# Fitting a helical minibinder to a Chloroflexota response regulator

The site on this response regulator from Chloroflexota mixes hydrophobic side chains with charged groups and exposed backbone. Covering hydrocarbon is generally favorable, but taking water away from a polar group has a cost unless a new partner replaces it. A binder, here a 69-residue minibinder, has to manage both on one surface.

Target sequence: MTTNPEHNGGAVILLVEDTAVQALRFKANLEENGCMVRWVENGRDGLQAAHESFYDLIILDIELPDINGFEVCRRLKADPAVAEIPVIMLTTRDRAEDALIGLNTGAVDYIPKDNFADLVLLETIKQMGLL

Starting binder sequence: SSKGRSPKEERQVKEIELHQIRRYFPLMNDKQKAVFNEIMDKVNADPGITADELYDVRQEVGRLAAQGQ

Predicted complex (target, then binder):
């Protein structure tokens, strides 16, 4: 869902991911497809960044070193200033039970990190009208 | 299907697995799509299919998608 029709260029994305290899993988893929990506390495920095600037989308790993991603999502959705920013969970936890938790916490989607996560993520962002 | 989940939770988990399976379809070429449809015909013909079995189907579908990439 496009929330700012005056936004020119690709989506502005906050990526919350503690593993540099994974972060660079997803950041590079998104930027090659026209997105602008800010990467932060932990849940606290993700919460702070969400308040510092405008984002079309937050991509959030569950396994973060400080605050797990379910709790980060809950805090984002509890704060009216940022609650409307859609959250996609992107994580190695590939069981539907974990996906159900994420969706019930307010994430709009849950994407397991497998070999196709790059393609699935791009297709999801396109379906949301952000590409 | 009775791995500690309520019937409601089982239905919710099955729907999530079906959603995750279907999202591979746009990534597939025509030959892969034909195989995908054969797999889903078997899934749809199994009224007793469990969420754990759908998880296994998702792994198979992911491997199918990989063959065309």
């Amino acid at each position: 869902m496009t929330t700012n029709p005056e936004h020119n260029g690709g989506a502005v994305i906050l990526l919350v991911e503690d593993t540099a290899v994974q972060a660079l993988r997803f950041k590079a893929n998104l930027e090659e497809n026209g997105c602008m990506v800010r990467w932060v390495e932990n849940g606290r920095d993700g919460l702070q960044a969400a308040h510092e600037s405008f984002y079309d989308l937050i991509i959030l790993d569950i396994e973060l070193p400080d605050i797990n991603g379910f709790e980060v999502c809950r805090r984002l959705k509890a704060d009216p200033a940022v609650a409307e920013i859609p959250v996609i969970m992107l994580t190695t936890r590939d069981r539907a039970e974990d996906a159900l938790i994420g969706l019930n916490t307010g994430a709009v989607d849950y994407i397991p990190k497998d070999n196709f996560a790059d393609l699935v993520l791009l297709e999801t962002i396109k379906q949301m009208g952000l590409l | 299907s009775s791995k500690g989940r309520s019937p409601k939770e089982e239905r919710q988990v099955k729907e999530i697995e079906l959603h995750q399976i279907r999202r591979y379809f746009p990534l597939m070429n025509d030959k892969q799509k034909a195989v995908f449809n054969e797999i889903m015909d078997k899934v749809n013909a199994d009224p007793g299919i469990t969420a754990d079995e759908l998880y296994d189907v998702r792994q198979e579908v992911g491997r199918l998608a990989a063959q065309g990439q």

All structures and outcomes here are computed, and none is measured. Each variant is made from the baseline, meaning the best design so far, and is compared with it.

## The Ala96 helix and the periphery

Glu17Val/Ala65Phe changes two binder helices. Glu17, in helix 1, rests against target Ala96, and Ala65, in helix 3, meets target Phe116. The predicted effect, relative to the starting design, is to reduce binding. The variant cannot be placed reliably on the target, so its contacts are unknown and either mutation could be responsible.

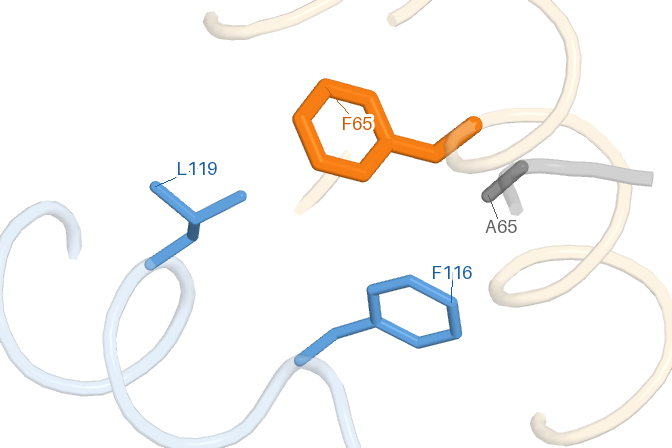
Ala65Phe is shown near target Phe116 and Leu119, with the old side chain gray, the new one orange and target residues blue. The close-ups each come from a single predicted structure, whose polar contacts are dashed; the description keeps to bonds found in a majority of the models.

Glu17Lys reverses the charge of the binder residue lying against target Ala96. With it in place, the target is predicted to be engaged far worse than by the baseline. No dependable bound structure emerges. The position may need the acid or may dislike a positive charge, but a contact with uncharged alanine does not explain the loss.

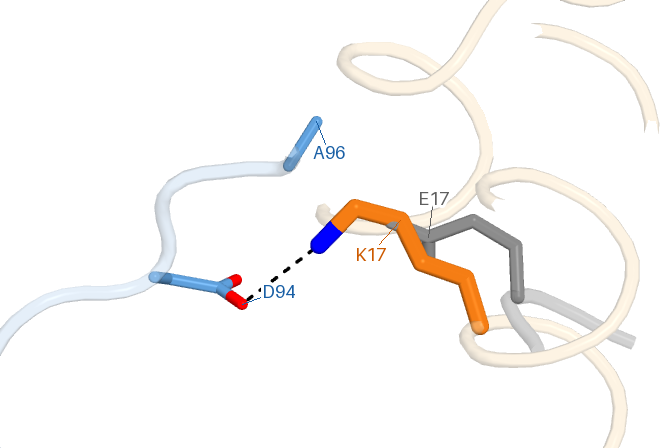
Glu17Lys is shown with target Asp94 and Ala96.

Ile16Leu/Gln59Glu alters binder Ile16, which sits among target Ala96, Ala99, Leu100 and Leu103, and Gln59 of helix 3, which grazes target Asp94. According to the structural model, the pair decreases binding. The new contacts are uncertain. Leucine's different branching may fit the hydrophobic patch less well, or the new glutamate may repel the aspartate.

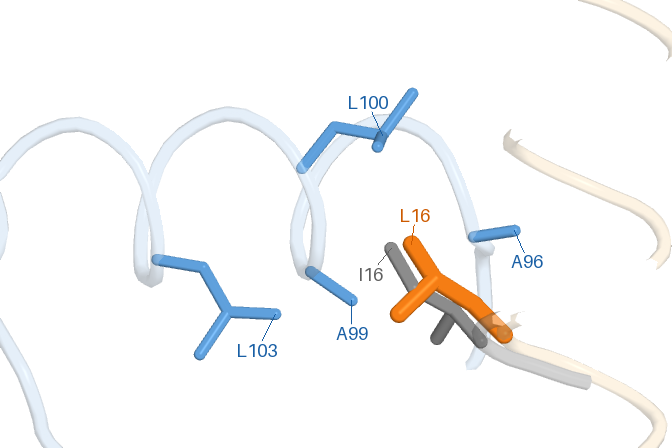
Ile16Leu is shown with target Ala96, Ala99, Leu100 and Leu103.

Val13Arg/Ala66Ile replaces a helix 1 valine touching target Ala96 and a helix 3 alanine just within reach of target Phe116. The mutant is expected to bind less avidly than the baseline. Its position on the target is unresolved. Either a long, charged side chain at a nonpolar contact or crowding by isoleucine could be the cause.

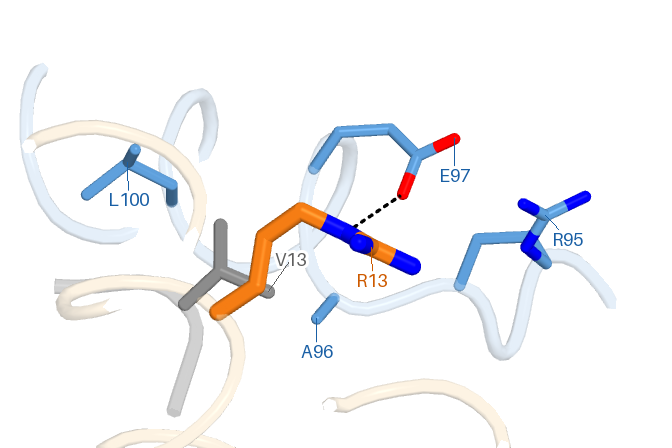
Val13Arg is shown with target Arg95, Ala96, Glu97 and Leu100.

Ala45Ser/Gln67Glu changes residues in binder helices 2 and 3 that make no lasting contact with the target. Under these mutations, the predicted affinity stays about where it is. The new residues also stay clear of the target, which probably explains the indifference. The starting design remains the baseline.

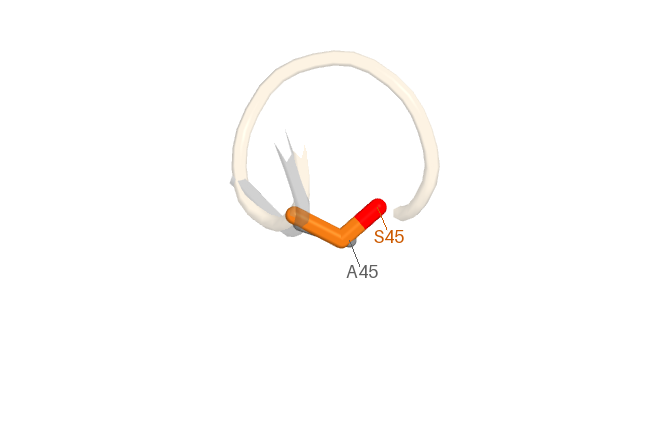
Ala45Ser is shown with no target residue close enough to draw.

## Target Phe116 and the ends of binder helix 1

Ala65Leu enlarges the helix 3 residue whose methyl group meets target Phe116. What this does to predicted binding is improve it greatly, and the variant becomes the baseline. Binder Leu65 lies against the same ring, while binder Tyr24 gains a contact with target Val120. Leucine probably covers aromatic surface that alanine cannot reach. Bulk alone may not suffice, since phenylalanine here belongs to a poorer variant, although that one also carries Glu17Val.

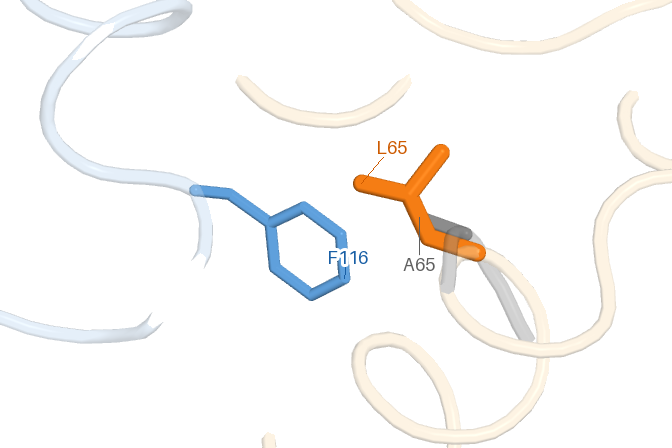
Ala65Leu is shown with target Phe116.

Val13Leu/Leu27Phe enlarges residues toward opposite ends of binder helix 1. In this baseline, Val13 touches target Ala96 and Glu97, and Leu27 touches target Leu119. With both mutations in place, the modelled binder engages the target better, and both are carried forward. Binder Leu13 extends its reach to target Leu100, and Phe27 to target Val120 and Glu123, while binder Tyr24 gives up its Val120 contact. Broader nonpolar coverage is the likely benefit, though neither mutation can be credited alone.

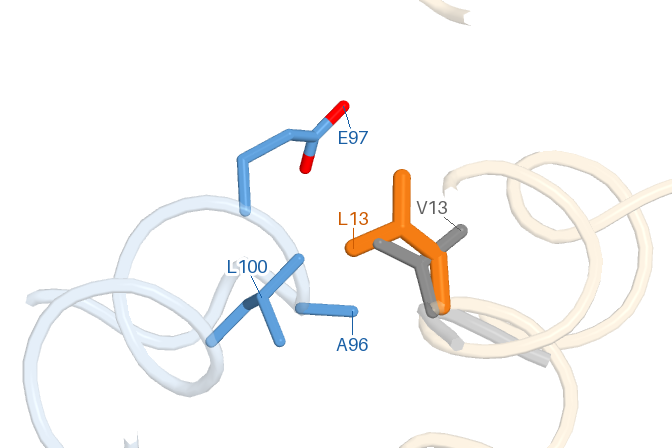
Val13Leu is shown with target Ala96, Glu97 and Leu100.

Arg22Glu/Gly62Ile changes a helix 1 arginine with no regular target partner and a helix 3 glycine that only brushes target Phe116. In the structural model, the pair increases binding, and this variant becomes the baseline. Binder Ile62 now sits against the ring, whereas Glu22 remains out of contact. Isoleucine plausibly fills a gap, and replacing glycine may steady the helix, but a contribution from the charge reversal cannot be excluded.

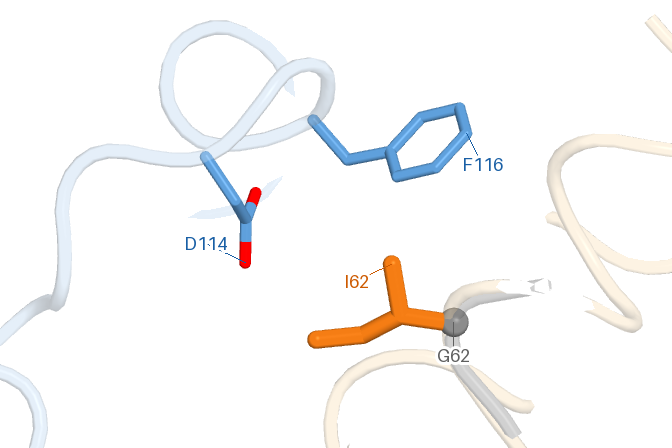
Gly62Ile is shown with target Asp114 and Phe116.

## The target strand and the flanking loops

Glu17Ile/Arg23Ile makes two charged residues of binder helix 1 hydrophobic. Glu17 touches target Ala96. Arg23 forms a salt bridge with target Asp109, hydrogen-bonds to the target's Tyr110 backbone and Thr124, and lies along its Val120. The mutant is predicted to bind far less avidly than the baseline. No trustworthy complex results. Isoleucine cannot reproduce arginine's polar bonds, a likely cost, but the change at position 17 may also matter.

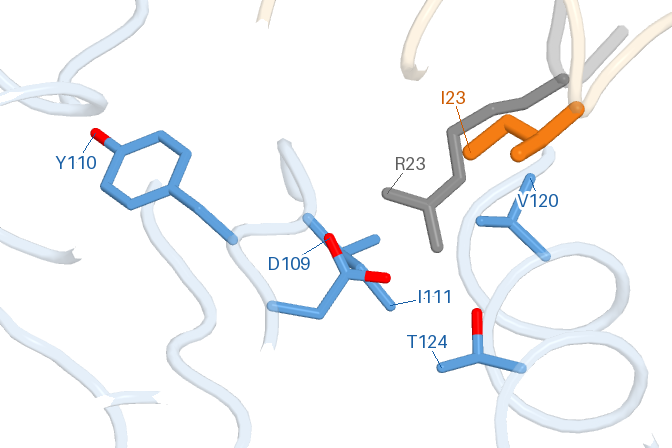
Arg23Ile is shown with target Asp109, Tyr110, Ile111, Val120 and Thr124.

Glu17His/Ala66Val replaces the binder glutamate beside target Ala96 along with binder Ala66, which in this baseline rests on target Phe116. Under this pair, the computed affinity moves sharply downward. The binding geometry is uncertain. Every variant so far that replaces Glu17 fares worse, which points toward that position, although the β-branched valine could also disturb helix 3.

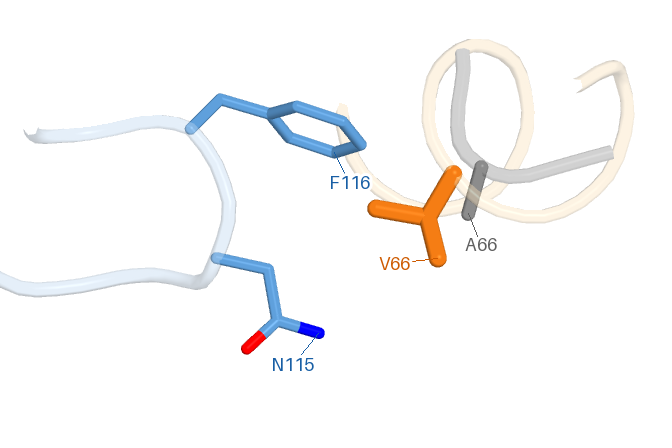
Ala66Val, overlaid on the baseline's pose, is shown with target Asn115 and Phe116.

Tyr55Arg exchanges a helix 3 tyrosine that hydrogen-bonds to target Asp94 and leans against both that residue and target Arg95. Its predicted effect is to reduce binding greatly. Binder Arg55 forms a salt bridge with the aspartate, and binder Tyr24 settles against target Asp114, but the packing supplied by Tyr55 is gone. An ion pair apparently cannot replace the ring's fit against this loop, and the nearby target arginine may make a positive charge less welcome.

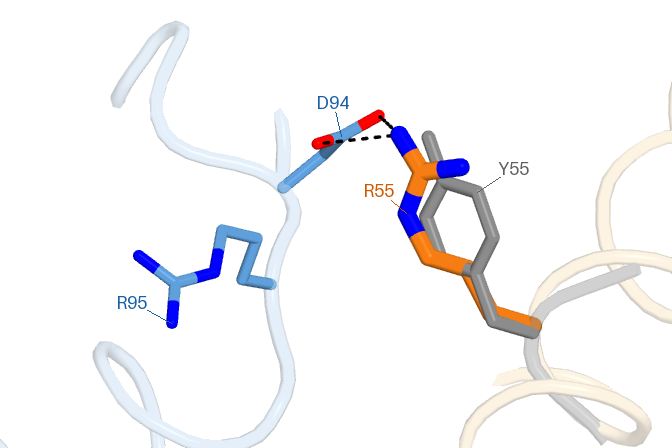
Tyr55Arg is shown with target Asp94 and Arg95.

Leu13Ala/Gln20Asn shortens two side chains of binder helix 1. Leu13 covers target Ala96, Glu97 and Leu100, while Gln20 hydrogen-bonds to the backbone of target Tyr110 and touches target Pro112. With these mutations, the target is expected to be engaged far worse than by the baseline. Binder Ala13 only skims the surface, and Asn20 keeps the proline contact without the hydrogen bond. Elsewhere, binder Ile16 loses target Ala96 and binder Tyr24 regains target Val120. Insufficient reach at either mutated position, or both, is the likely cause.

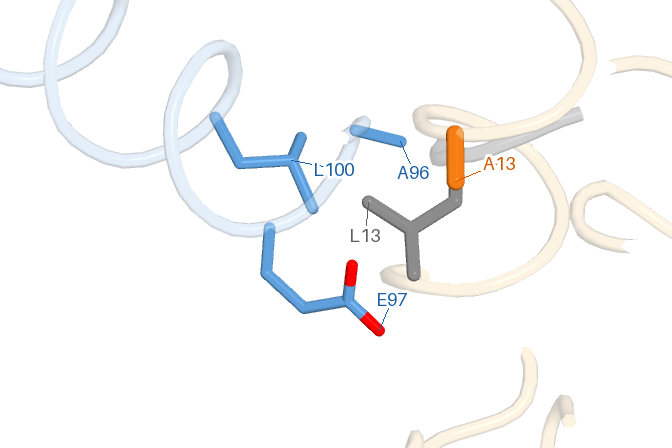
Leu13Ala is shown with target Ala96, Glu97 and Leu100.

## The hydrophobic patches and their polar neighbors

Leu65Ile swaps the binder leucine against target Phe116 for its isomer. According to the model, this decreases binding. Binder Ile65 still meets the ring, but neighboring Ala66 no longer does. Since the two side chains are the same size, the loss suggests that branching close to the backbone spoils the local fit.

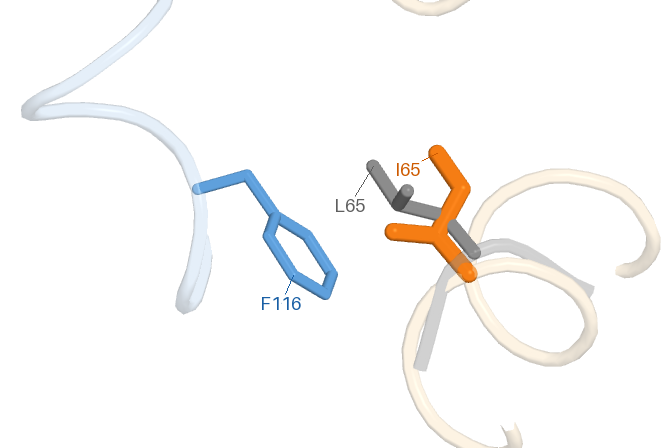
Leu65Ile is shown with target Phe116.

Ile16Val/Arg58Ser trims binder Ile16, which spans target Ala96, Ala99, Leu100 and Leu103, and Arg58 of helix 3, which hydrogen-bonds to the backbone of target Asp94. The mutant is expected to bind less avidly than the baseline. Binder Val16 retains only target Ala96, and Ser58 has no persistent partner. Binder Glu17 gains a hydrogen bond to the target's Ala96 backbone and binder Tyr24 touches target Val120, but these additions seem not to offset the losses.

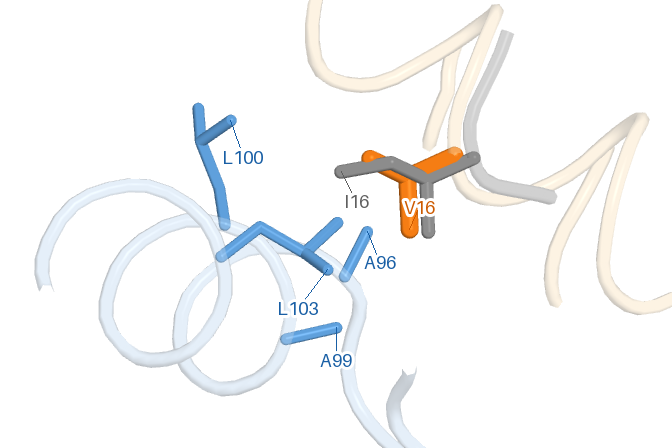
Ile16Val is shown with target Ala96, Ala99, Leu100 and Leu103.

Ile16Met/Arg23Glu replaces the binder isoleucine on that same patch and the binder arginine paired with target Asp109. Under these mutations, the predicted affinity falls steeply. The model gives no reliable arrangement of the two proteins. Glutamate would probably face the like-charged aspartate and cannot donate arginine's hydrogen bonds. Any cost of the more flexible methionine cannot be separated from this.

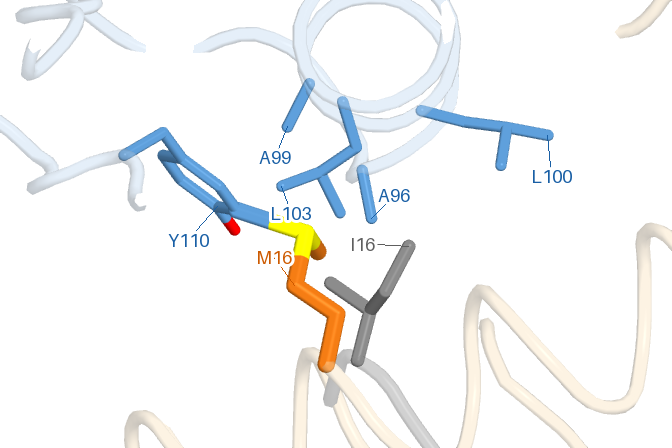
Ile16Met is shown with target Ala96, Ala99, Leu100, Leu103 and Tyr110.

Ile16Val/Arg23Trp shortens the binder residue on the target's Ala96 helix and puts an aromatic ring where arginine bonds to target Asp109, Tyr110 and Thr124. What the pair does to computed binding is reduce it greatly. The new contacts cannot be assigned. The loss is larger than with Ile16Val/Arg58Ser, which suggests that bulky, neutral tryptophan is a poor substitute in this polar site.

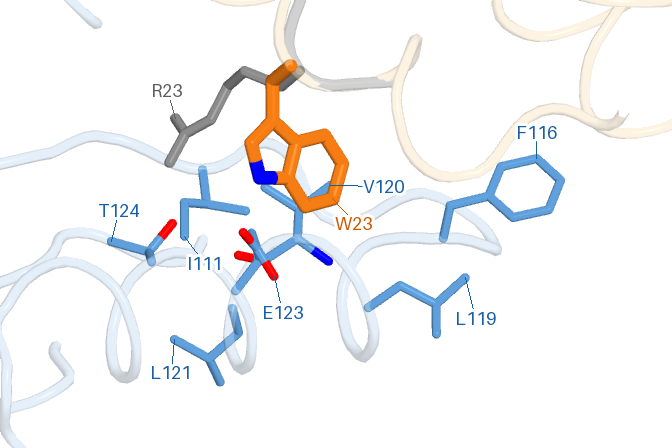
Arg23Trp, overlaid on the baseline's pose, is shown with target residues including Ile111, Val120, Glu123 and Thr124.

## The whole interface

The best design overall carries Val13Leu/Arg22Glu/Leu27Phe/Gly62Ile/Ala65Leu. It is predicted to bind far better than the starting design, and its interface is modelled with confidence.

Final binder sequence: SSKGRSPKEERQLKEIELHQIERYFPFMNDKQKAVFNEIMDKVNADPGITADELYDVRQEVIRLLAQGQ

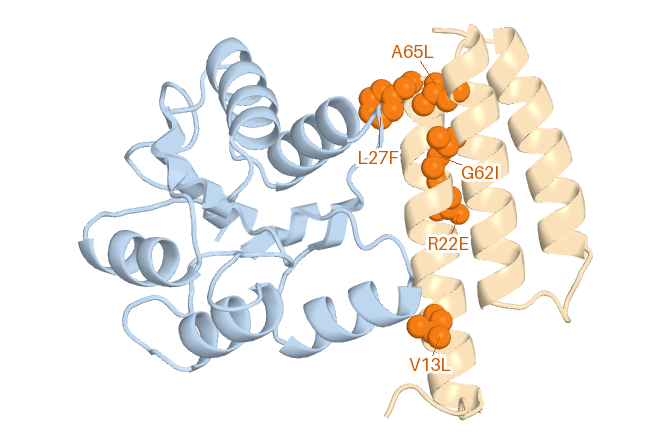
The final complex is shown with the target pale blue, the binder pale orange and the side chains that differ from the start as orange spheres.

The predictions favor fuller hydrophobic coverage around preserved polar contacts. Against target Phe116, the clearest preference is for leucine at binder position 65, with isoleucine at 62 probably helping. Along binder helix 1, Leu13 and Phe27 are favored as a pair, and Ile16 is best kept for the patch from target Ala96 to Leu103, although it is never changed alone.

On the polar side, the predictions favor keeping binder Gln20 and Arg23, which are long enough to bond to the target strand, and binder Tyr55 and Arg58 at the target's Asp94 loop. Of these, only Tyr55 is tested in isolation. Binder Glu17 also appears important, for reasons its contacts leave unclear. The changes to avoid in the binder are shortening the side chains that reach the target, removing or reversing the charge at 17 or 23, introducing β-branching at 65, and trading the ring at 55 for a salt bridge.